# Minibinder variants against aminoglycoside N(6')-acetyltransferase type 1

The target was bacterial aminoglycoside N(6')-acetyltransferase type 1.

Target sequence: MHVRPVTADDADAWLALRGALWPGSAGDHAAEIEAYFADPPDTSACLVAETSAHGIVGFAEVGVRSHAEECRSSPVGYLEGIYVKPAHRTAGVGRALVLAGERWARGAGCTEMASDRELANEGSGAFHEALGFEESGRIVCYRKAIPGVASAPGVGSR

Starting binder sequence: RRLTEREYLVYLSRYHAFARYFRRMFPDAGDIDAAVRAAAARGSPRYLHHLGRFLRARALLRAQ

Predicted structure:
């Protein structure tokens, strides 16, 4: 198993994994993936976990933000999303994706990594507020210092 | 409630992350309000997630 940047040949696997993480219209995920390959941003990346036996079994999307909750440095690496297929969740795939995301963020000048999740109501509270409804959920924010290790995922971090 | 300078920068950072995202997805929208309306009309869970973060950050910044 190794973690690497996504390529255009991975688009269908990325689409399927994204749909599992964020349920919704496959068309909207496809449009985002198409936009990514048409003009890859400097401030974000998608990493995939690949196995010889099962192909791509997980992914993580990472980015850079100028500031993040409870972080003291700037810029801050940000874990936007992570998903591992259920059958592979006990094999260290999630950890490998996070460590690869941290290396990417350190390469972008970050010394902290942040993330979040909605406490009770994933996604619907945001839509309701956009249309004038009252908030119905809370966000749990996470941070971690990025270790000073310069090795690639799975090579130097044993 | 009042934000520290660092807290204010966190919410401003979130606002700008959302704005960059919508400029990429709706490059012809002309301004952020048009992009927000386009995103809301699409109803995508991904767009709605980012709208929520944008609107929450804007509300907190406005309260200052």
């Amino acid at each position: 198993m190794h973690v690497r940047p996504v390529t255009a040949d991975d688009a269908d696997a990325w689409l399927a994994l994204r749909g599992a993480l964020w349920p919704g219209s496959a068309g909207d995920h496809a449009a985002e993936i198409e936009a990514y390959f048409a003009d890859p941003p400097d401030t974000s990346a998608c990493l995939v976990a690949e196995t010889s036996a099962h192909g791509i079994v997980g992914f993580a999307e990472v980015g850079v933000r100028s500031h993040a909750e409870e972080c003291r440095s700037s810029p801050v690496g940000y874990l936007e999303g992570i998903y591992v297929k259920p059958a592979h969740r006990t094999a260290g795939v999630g950890r490998a994706l996070v460590l690869a995301g941290e290396r990417w963020a350190r390469g972008a000048g970050c010394t902290e990594m942040a993330s979040d999740r909605e406490l009770a109501n994933e996604g619907s509270g945001a839509f309701h507020e956009a249309l004038g409804f009252e908030e119905s959920g809370r966000i749990v924010c996470y941070r971690k210092a990025i270790p000073g290790v310069a090795s690639a995922p799975g090579v130097g971090s044993r | 409630r009042r934000l520290t300078e660092r807290e204010y920068l966190v919410y401003l950072s979130r606002y700008h992350a959302f704005a960059r995202y919508f400029r990429r997805m709706f490059p012809d929208a002309g301004d952020i309000d048009a992009a927000v309306r386009a995103a809301a009309a699409r109803g995508s869970p991904r767009y709605l997630h980012h709208l929520g973060r944008f609107l929450r950050a804007r509300a907190l910044l406005r309260a200052q």

None of these binders was made or assayed; all structures and binding effects were predicted.

## The first helix and the central interface

In round 1, the binder mutation R24E was disfavored by the calculation relative to the starting design, which remained the baseline, the best design so far. In the first helix, R24 had hydrogen-bonded to the backbone of target A35 and D39 and rested against target P41. The variant could not be placed reliably, plausibly because glutamate cannot donate hydrogen bonds to backbone carbonyls as arginine does.

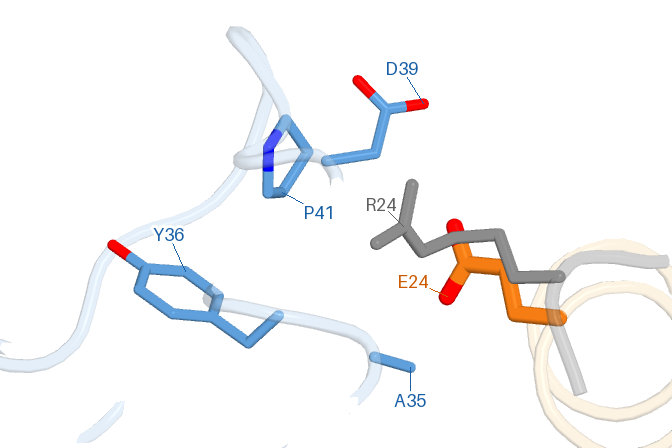
R24E is shown with the old side chain in gray, the new one in orange, and target A35, Y36, D39 and P41 in blue. In every panel, a dashed line is a polar contact in that particular model; the text counts only contacts that most of the models share.

Round 2 combined R14G+L48V and came out behind in the prediction. Binder R14 had lain near the similarly charged target R65, while L48, in the binder's third helix, had no consistent partner. No dependable complex emerged. Glycine may have destabilized the first helix enough to outweigh any relief of repulsion, but the two mutations were not separated.

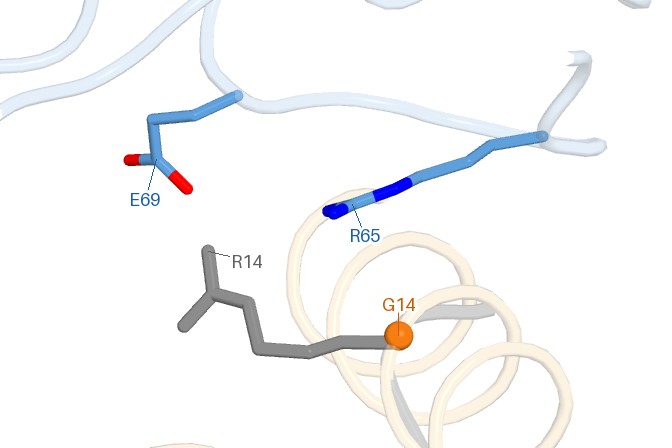
R14G is shown beside target R65 and E69.

With R46N, in round 3, the design ranked worse. This third-helix arginine had formed a salt bridge with target E32 and lain against target W22 and H29, despite the nearby positive charge of target R18. Asparagine is neutral and probably too short to preserve those contacts, although the variant's placement was uncertain.

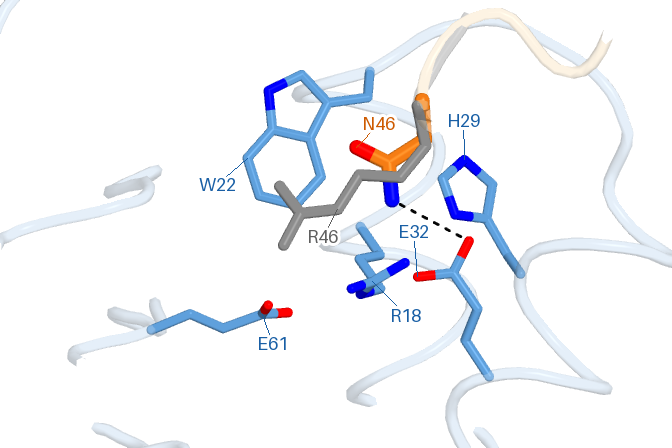
R46N appears among target R18, W22, H29 and E32.

Round 4 introduced Y21F, which was favored by the calculation and entered the baseline. The first-helix tyrosine had both packed against target E32 and hydrogen-bonded to it; phenylalanine kept only the packing. The contacts alone did not explain the gain, though the hydroxyl's bond may not have repaid the cost of removing it from water.

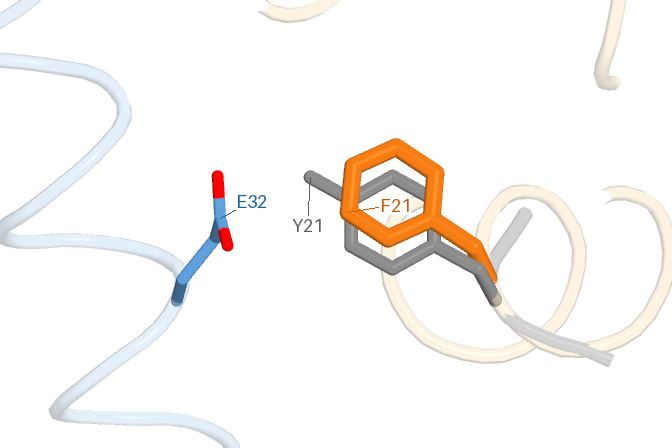
Y21F is shown next to target E32.

## Polar contacts across the binding face

In round 5, S13L+R53Y ranked far worse than the new baseline and gave no trustworthy binding geometry. Binder S13, in the first helix, had hydrogen-bonded to target S66 and to the backbone of target S66 and H67. Binder R53, in the third, had formed a salt bridge with target D116. Leucine lacks the hydroxyl and tyrosine the charge, so either loss could have been responsible.

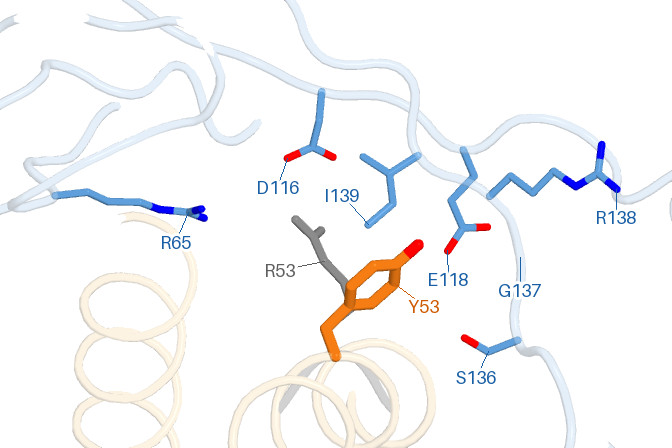
R53Y is overlaid on the earlier design's pose, near target R65, D116, E118 and I139.

S13N+R42Y, in round 6, was strongly disfavored by the calculation. Binder R42, in the second helix, had been paired with target D28 in a salt bridge that tyrosine cannot form. Asparagine kept position 13 polar but may have been too large for serine's close fit against target S66 and H67. The complex was poorly defined, and neither mutation could be blamed alone.

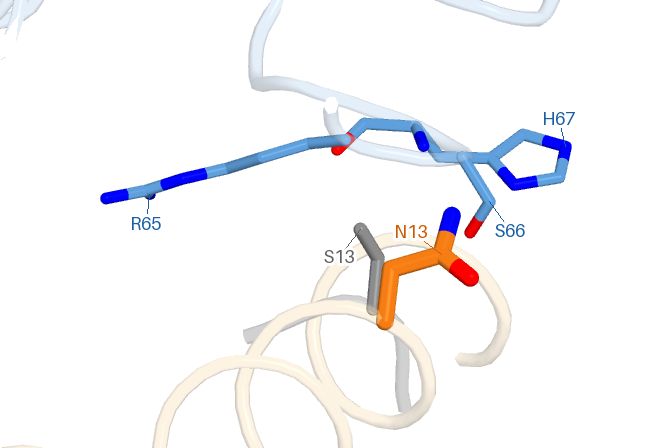
S13N is superimposed on the earlier pose beside target R65, S66 and H67.

Round 7 tried R46Y, which was expected to give a weaker binder. Tyrosine stayed against target W22 and H29, hydrogen-bonded to target R18 and E32, and made a backbone hydrogen bond to target S25. The salt bridge to target E32 was gone, however, suggesting that charge pairing was worth more here than several neutral hydrogen bonds.

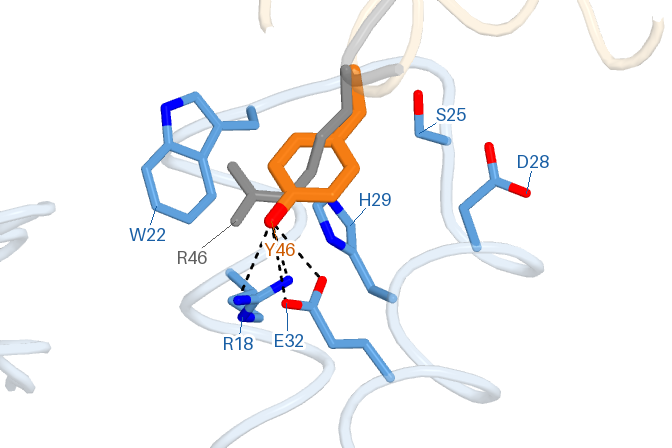
R46Y is shown with target R18, W22, S25, H29 and E32.

R24F came out far behind in the prediction in round 8, with no reliable placement on the target. A phenyl ring offers packing surface but cannot reproduce arginine's hydrogen bonds to the backbone of target A35 and D39. Hydrophobic bulk therefore appeared to be a poor substitute at this position.

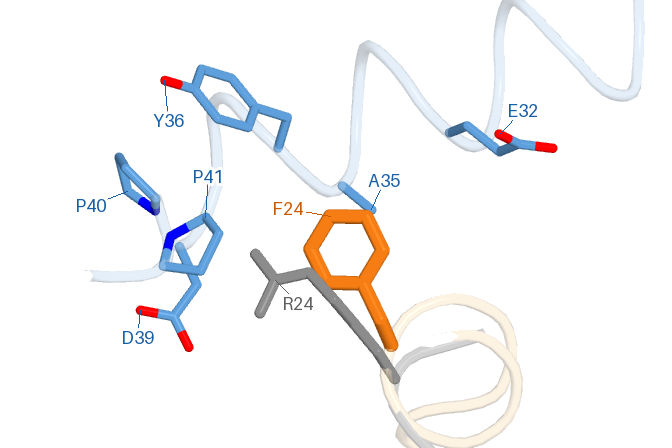
R24F appears with target A35, Y36, D39, P40 and P41.

Round 9, with R6E+S44E, ranked far worse. Early in the binder's first helix, R6 had hydrogen-bonded to the backbone of target C71, while the binder's loop residue S44 had bonded to target D28. The variant's binding mode was unresolved. Either glutamate could have broken a hydrogen bond while bringing negative charge toward an already acidic part of the target.

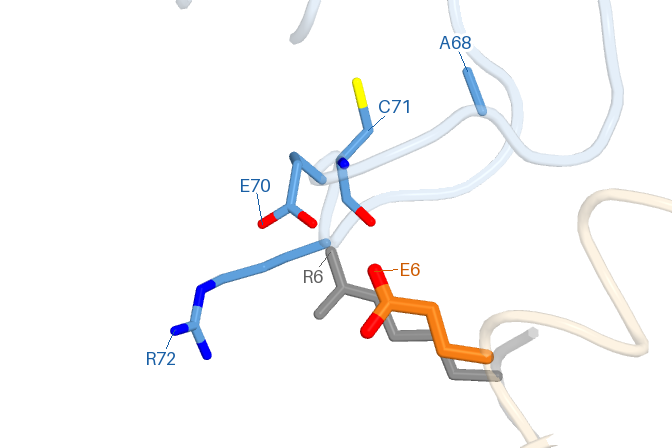
R6E is laid onto the earlier pose near target A68, E70, C71 and R72.

In round 10, R46E was expected to yield a much weaker binder. Reversing the charge would turn the salt bridge with target E32 into a repulsion, and no convincing complex was obtained. Because the penalty exceeded those of asparagine and tyrosine, target E32 seemed to govern this position's charge preference more than target R18 did.

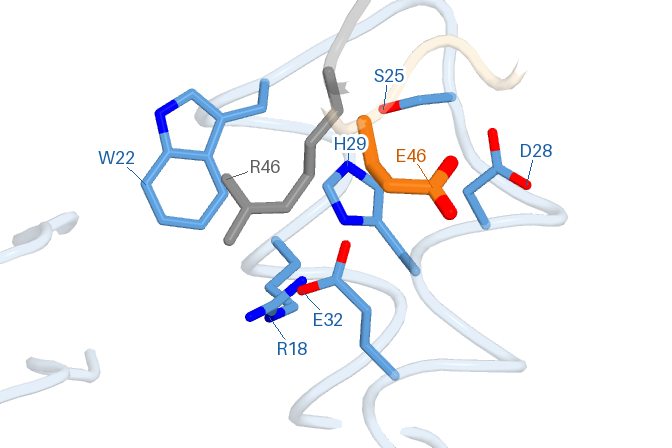
R46E is overlaid on the earlier pose among target R18, W22, D28, H29 and E32.

## The target's S66–C71 loop and the helix at D28

Round 11 introduced R6H, which came out ahead in the prediction and was carried forward with Y21F. Arginine's hydrogen bond to the backbone of target C71 gave way to glancing contacts with target A68, E69, E70 and C71. The compact imidazole may have suited this loop better, but such light contact did not establish a cause.

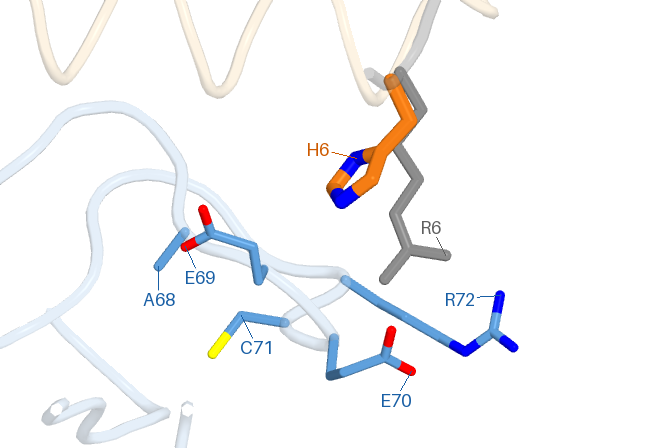
R6H is shown alongside target A68, E69, E70, C71 and R72.

In round 12, R24S+Y47K was heavily disfavored by the calculation and could not be positioned with confidence. Serine was probably too short to reach the backbone of target A35 and D39, while lysine removed a third-helix ring that had rested on target D28. Any attraction between lysine and that aspartate evidently failed to rescue the pair, whose individual costs remained unknown.

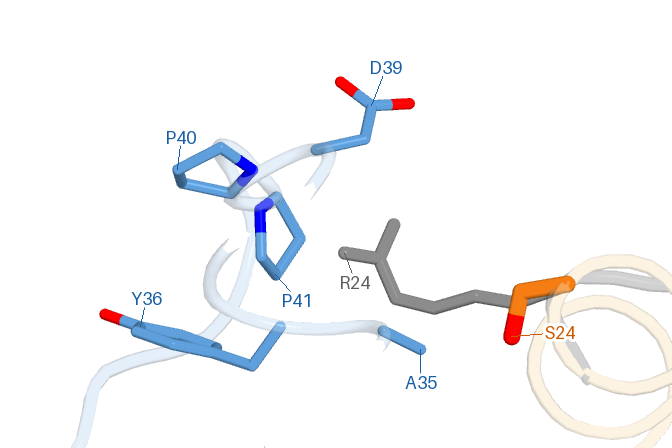
R24S is superimposed on the earlier pose with target A35, Y36, D39 and P41.

Y47F, in round 13, ranked about level with the baseline and was not retained. Phenylalanine lay against target D28 just as tyrosine had, which suggested that the ring supplied the contact and the hydroxyl contributed little.

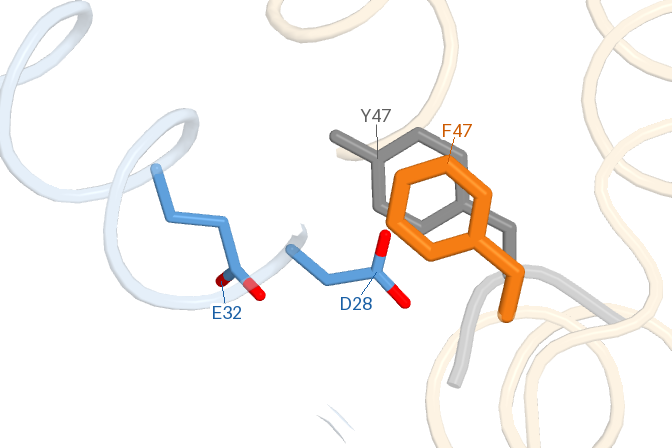
Y47F appears beside target D28 and E32.

Round 14 examined V10F, and the variant fell far behind in the prediction. The first-helix valine had nestled against target H67, A68 and E69. With phenylalanine no credible arrangement was found, perhaps because the larger ring crowded a loop that also engaged binder L9 and S13.

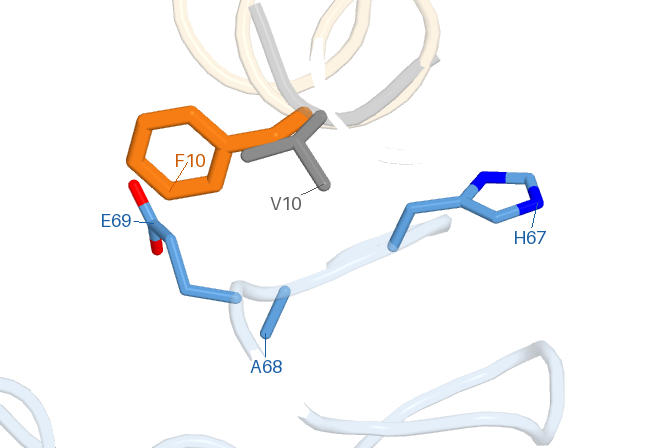
V10F is laid onto the earlier pose against target H67, A68 and E69.

In round 15, H6M ranked far worse, leaving the binder's orientation uncertain. Histidine had only grazed target A68 through C71, so its contacts did not account for so large a penalty. A flexible, nonpolar side chain may have been ill suited to the loop's exposed backbone and acidic groups.

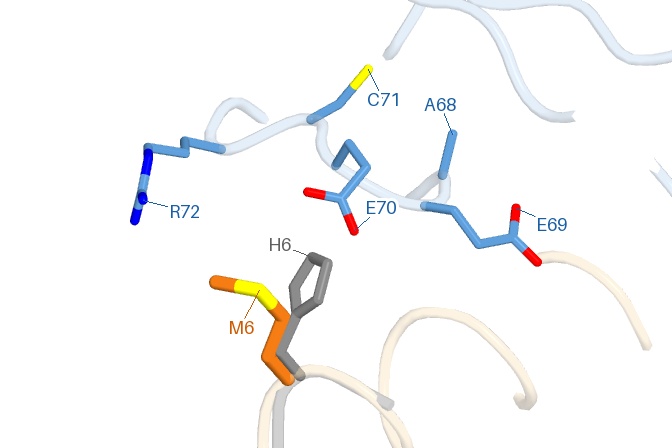
H6M is overlaid on the earlier pose near target A68, E69, E70 and C71.

## The target's strands and flanking loops

Round 16 combined H16E+A17V in the first helix; the pair ranked better and joined Y21F and R6H in the baseline. Alanine had scarcely reached target R65, whereas valine packed against it, and binder P45 gained contact with target G24. Position 16 had no persistent target contact before or after. Fuller packing by valine was a plausible explanation, but a contribution from the glutamate could not be excluded.

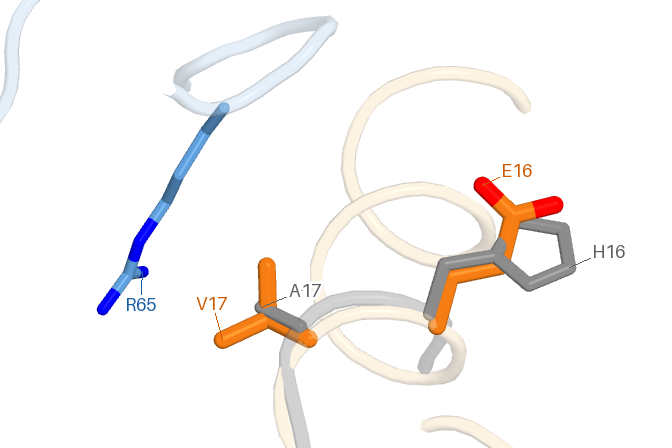
H16E+A17V is shown with target R65.

R53L, in round 17, left the ranking essentially unchanged and was not kept. Arginine had formed salt bridges with target D116 and E118 and leaned on target I139, while leucine made no lasting contact. Elsewhere, binder R46 exchanged its backbone hydrogen bond to target S25 for packing against target S25 and H29, binder P45 lost target G24, and binder R14 no longer lay close to target R65. Either these shifts compensated, or the salt bridges had added little.

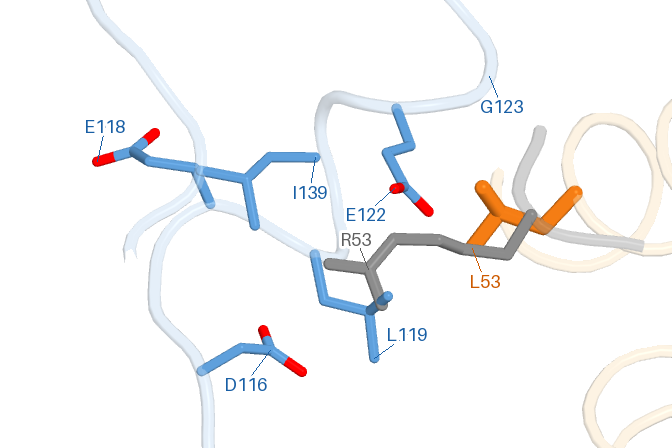
R53L appears with target D116, E118 and I139.

In round 18, L9Y came out about even in the prediction, so the baseline stood. Both side chains lay against target H67, suggesting that this first-helix position had room for a ring. As in the preceding round, binder R46 traded its backbone bond to target S25 for packing against target S25 and H29, and binder P45 lost touch with target G24.

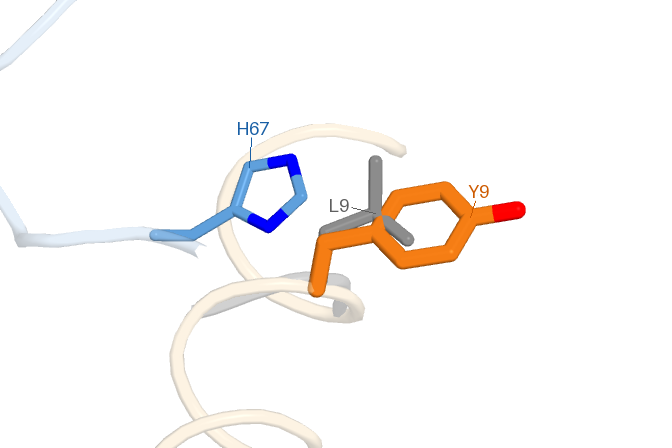
L9Y is shown next to target H67.

Round 19 applied R24E to the current baseline, and the calculation again disfavored it. The hydrogen bonds to the backbone of target A35 and D39 disappeared, and glutamate found no stable partner. The same result in two backgrounds supported a preference for a long hydrogen-bond donor here.

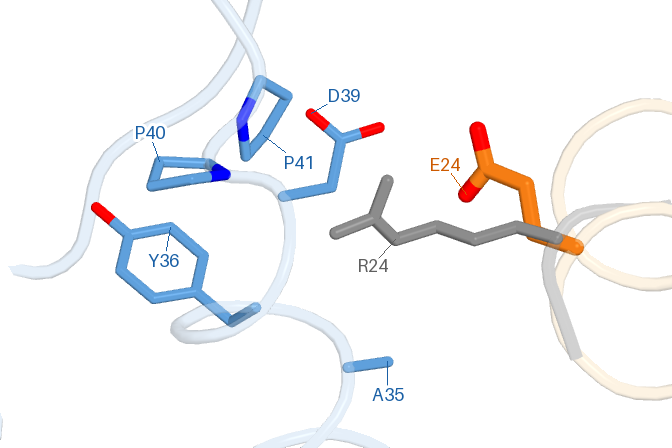
R24E appears among target A35, Y36, D39, P40 and P41.

## The interface as a whole

The best design carried R6H+H16E+A17V+Y21F. It ranked far better than the starting design, and its interface was predicted with confidence.

Final binder sequence: RRLTEHEYLVYLSRYEVFARFFRRMFPDAGDIDAAVRAAAARGSPRYLHHLGRFLRARALLRAQ

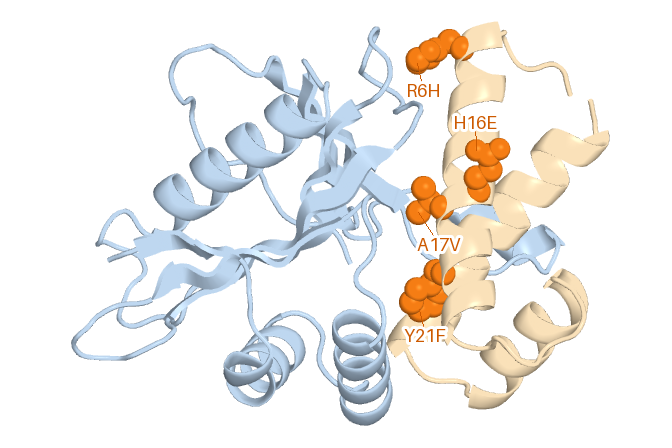
The final complex is shown with the target in pale blue, the binder in pale orange, and side chains that differ from the start as orange spheres.

Along the target's S66–C71 loop, the predictions favored compact binder side chains: valine at 10 and histidine at 6, which in the final model hydrogen-bonded to the backbone of target A68 and E69. Serine at 13 also appeared important, although it was only changed in double mutants. Further along the first helix, they favored valine at 17 against target R65 (introduced with glutamate at 16), phenylalanine at 21 against target E32, and arginine at 24 reaching the backbone of target A35 and D39.

In the third helix, the predictions favored arginine at 46, which combined packing against target W22 with a salt bridge to target E32. Binder R42, S44 and Y47 all engaged target D28, though their separate importance was not established. Tyrosine at 9, phenylalanine at 47 and leucine at 53 were tolerated without predicted gain. The clearest changes to avoid, by these calculations, were a bulky ring at 10, methionine at 6, and loss of arginine at 24 or 46, especially to phenylalanine at 24 or glutamate at 46.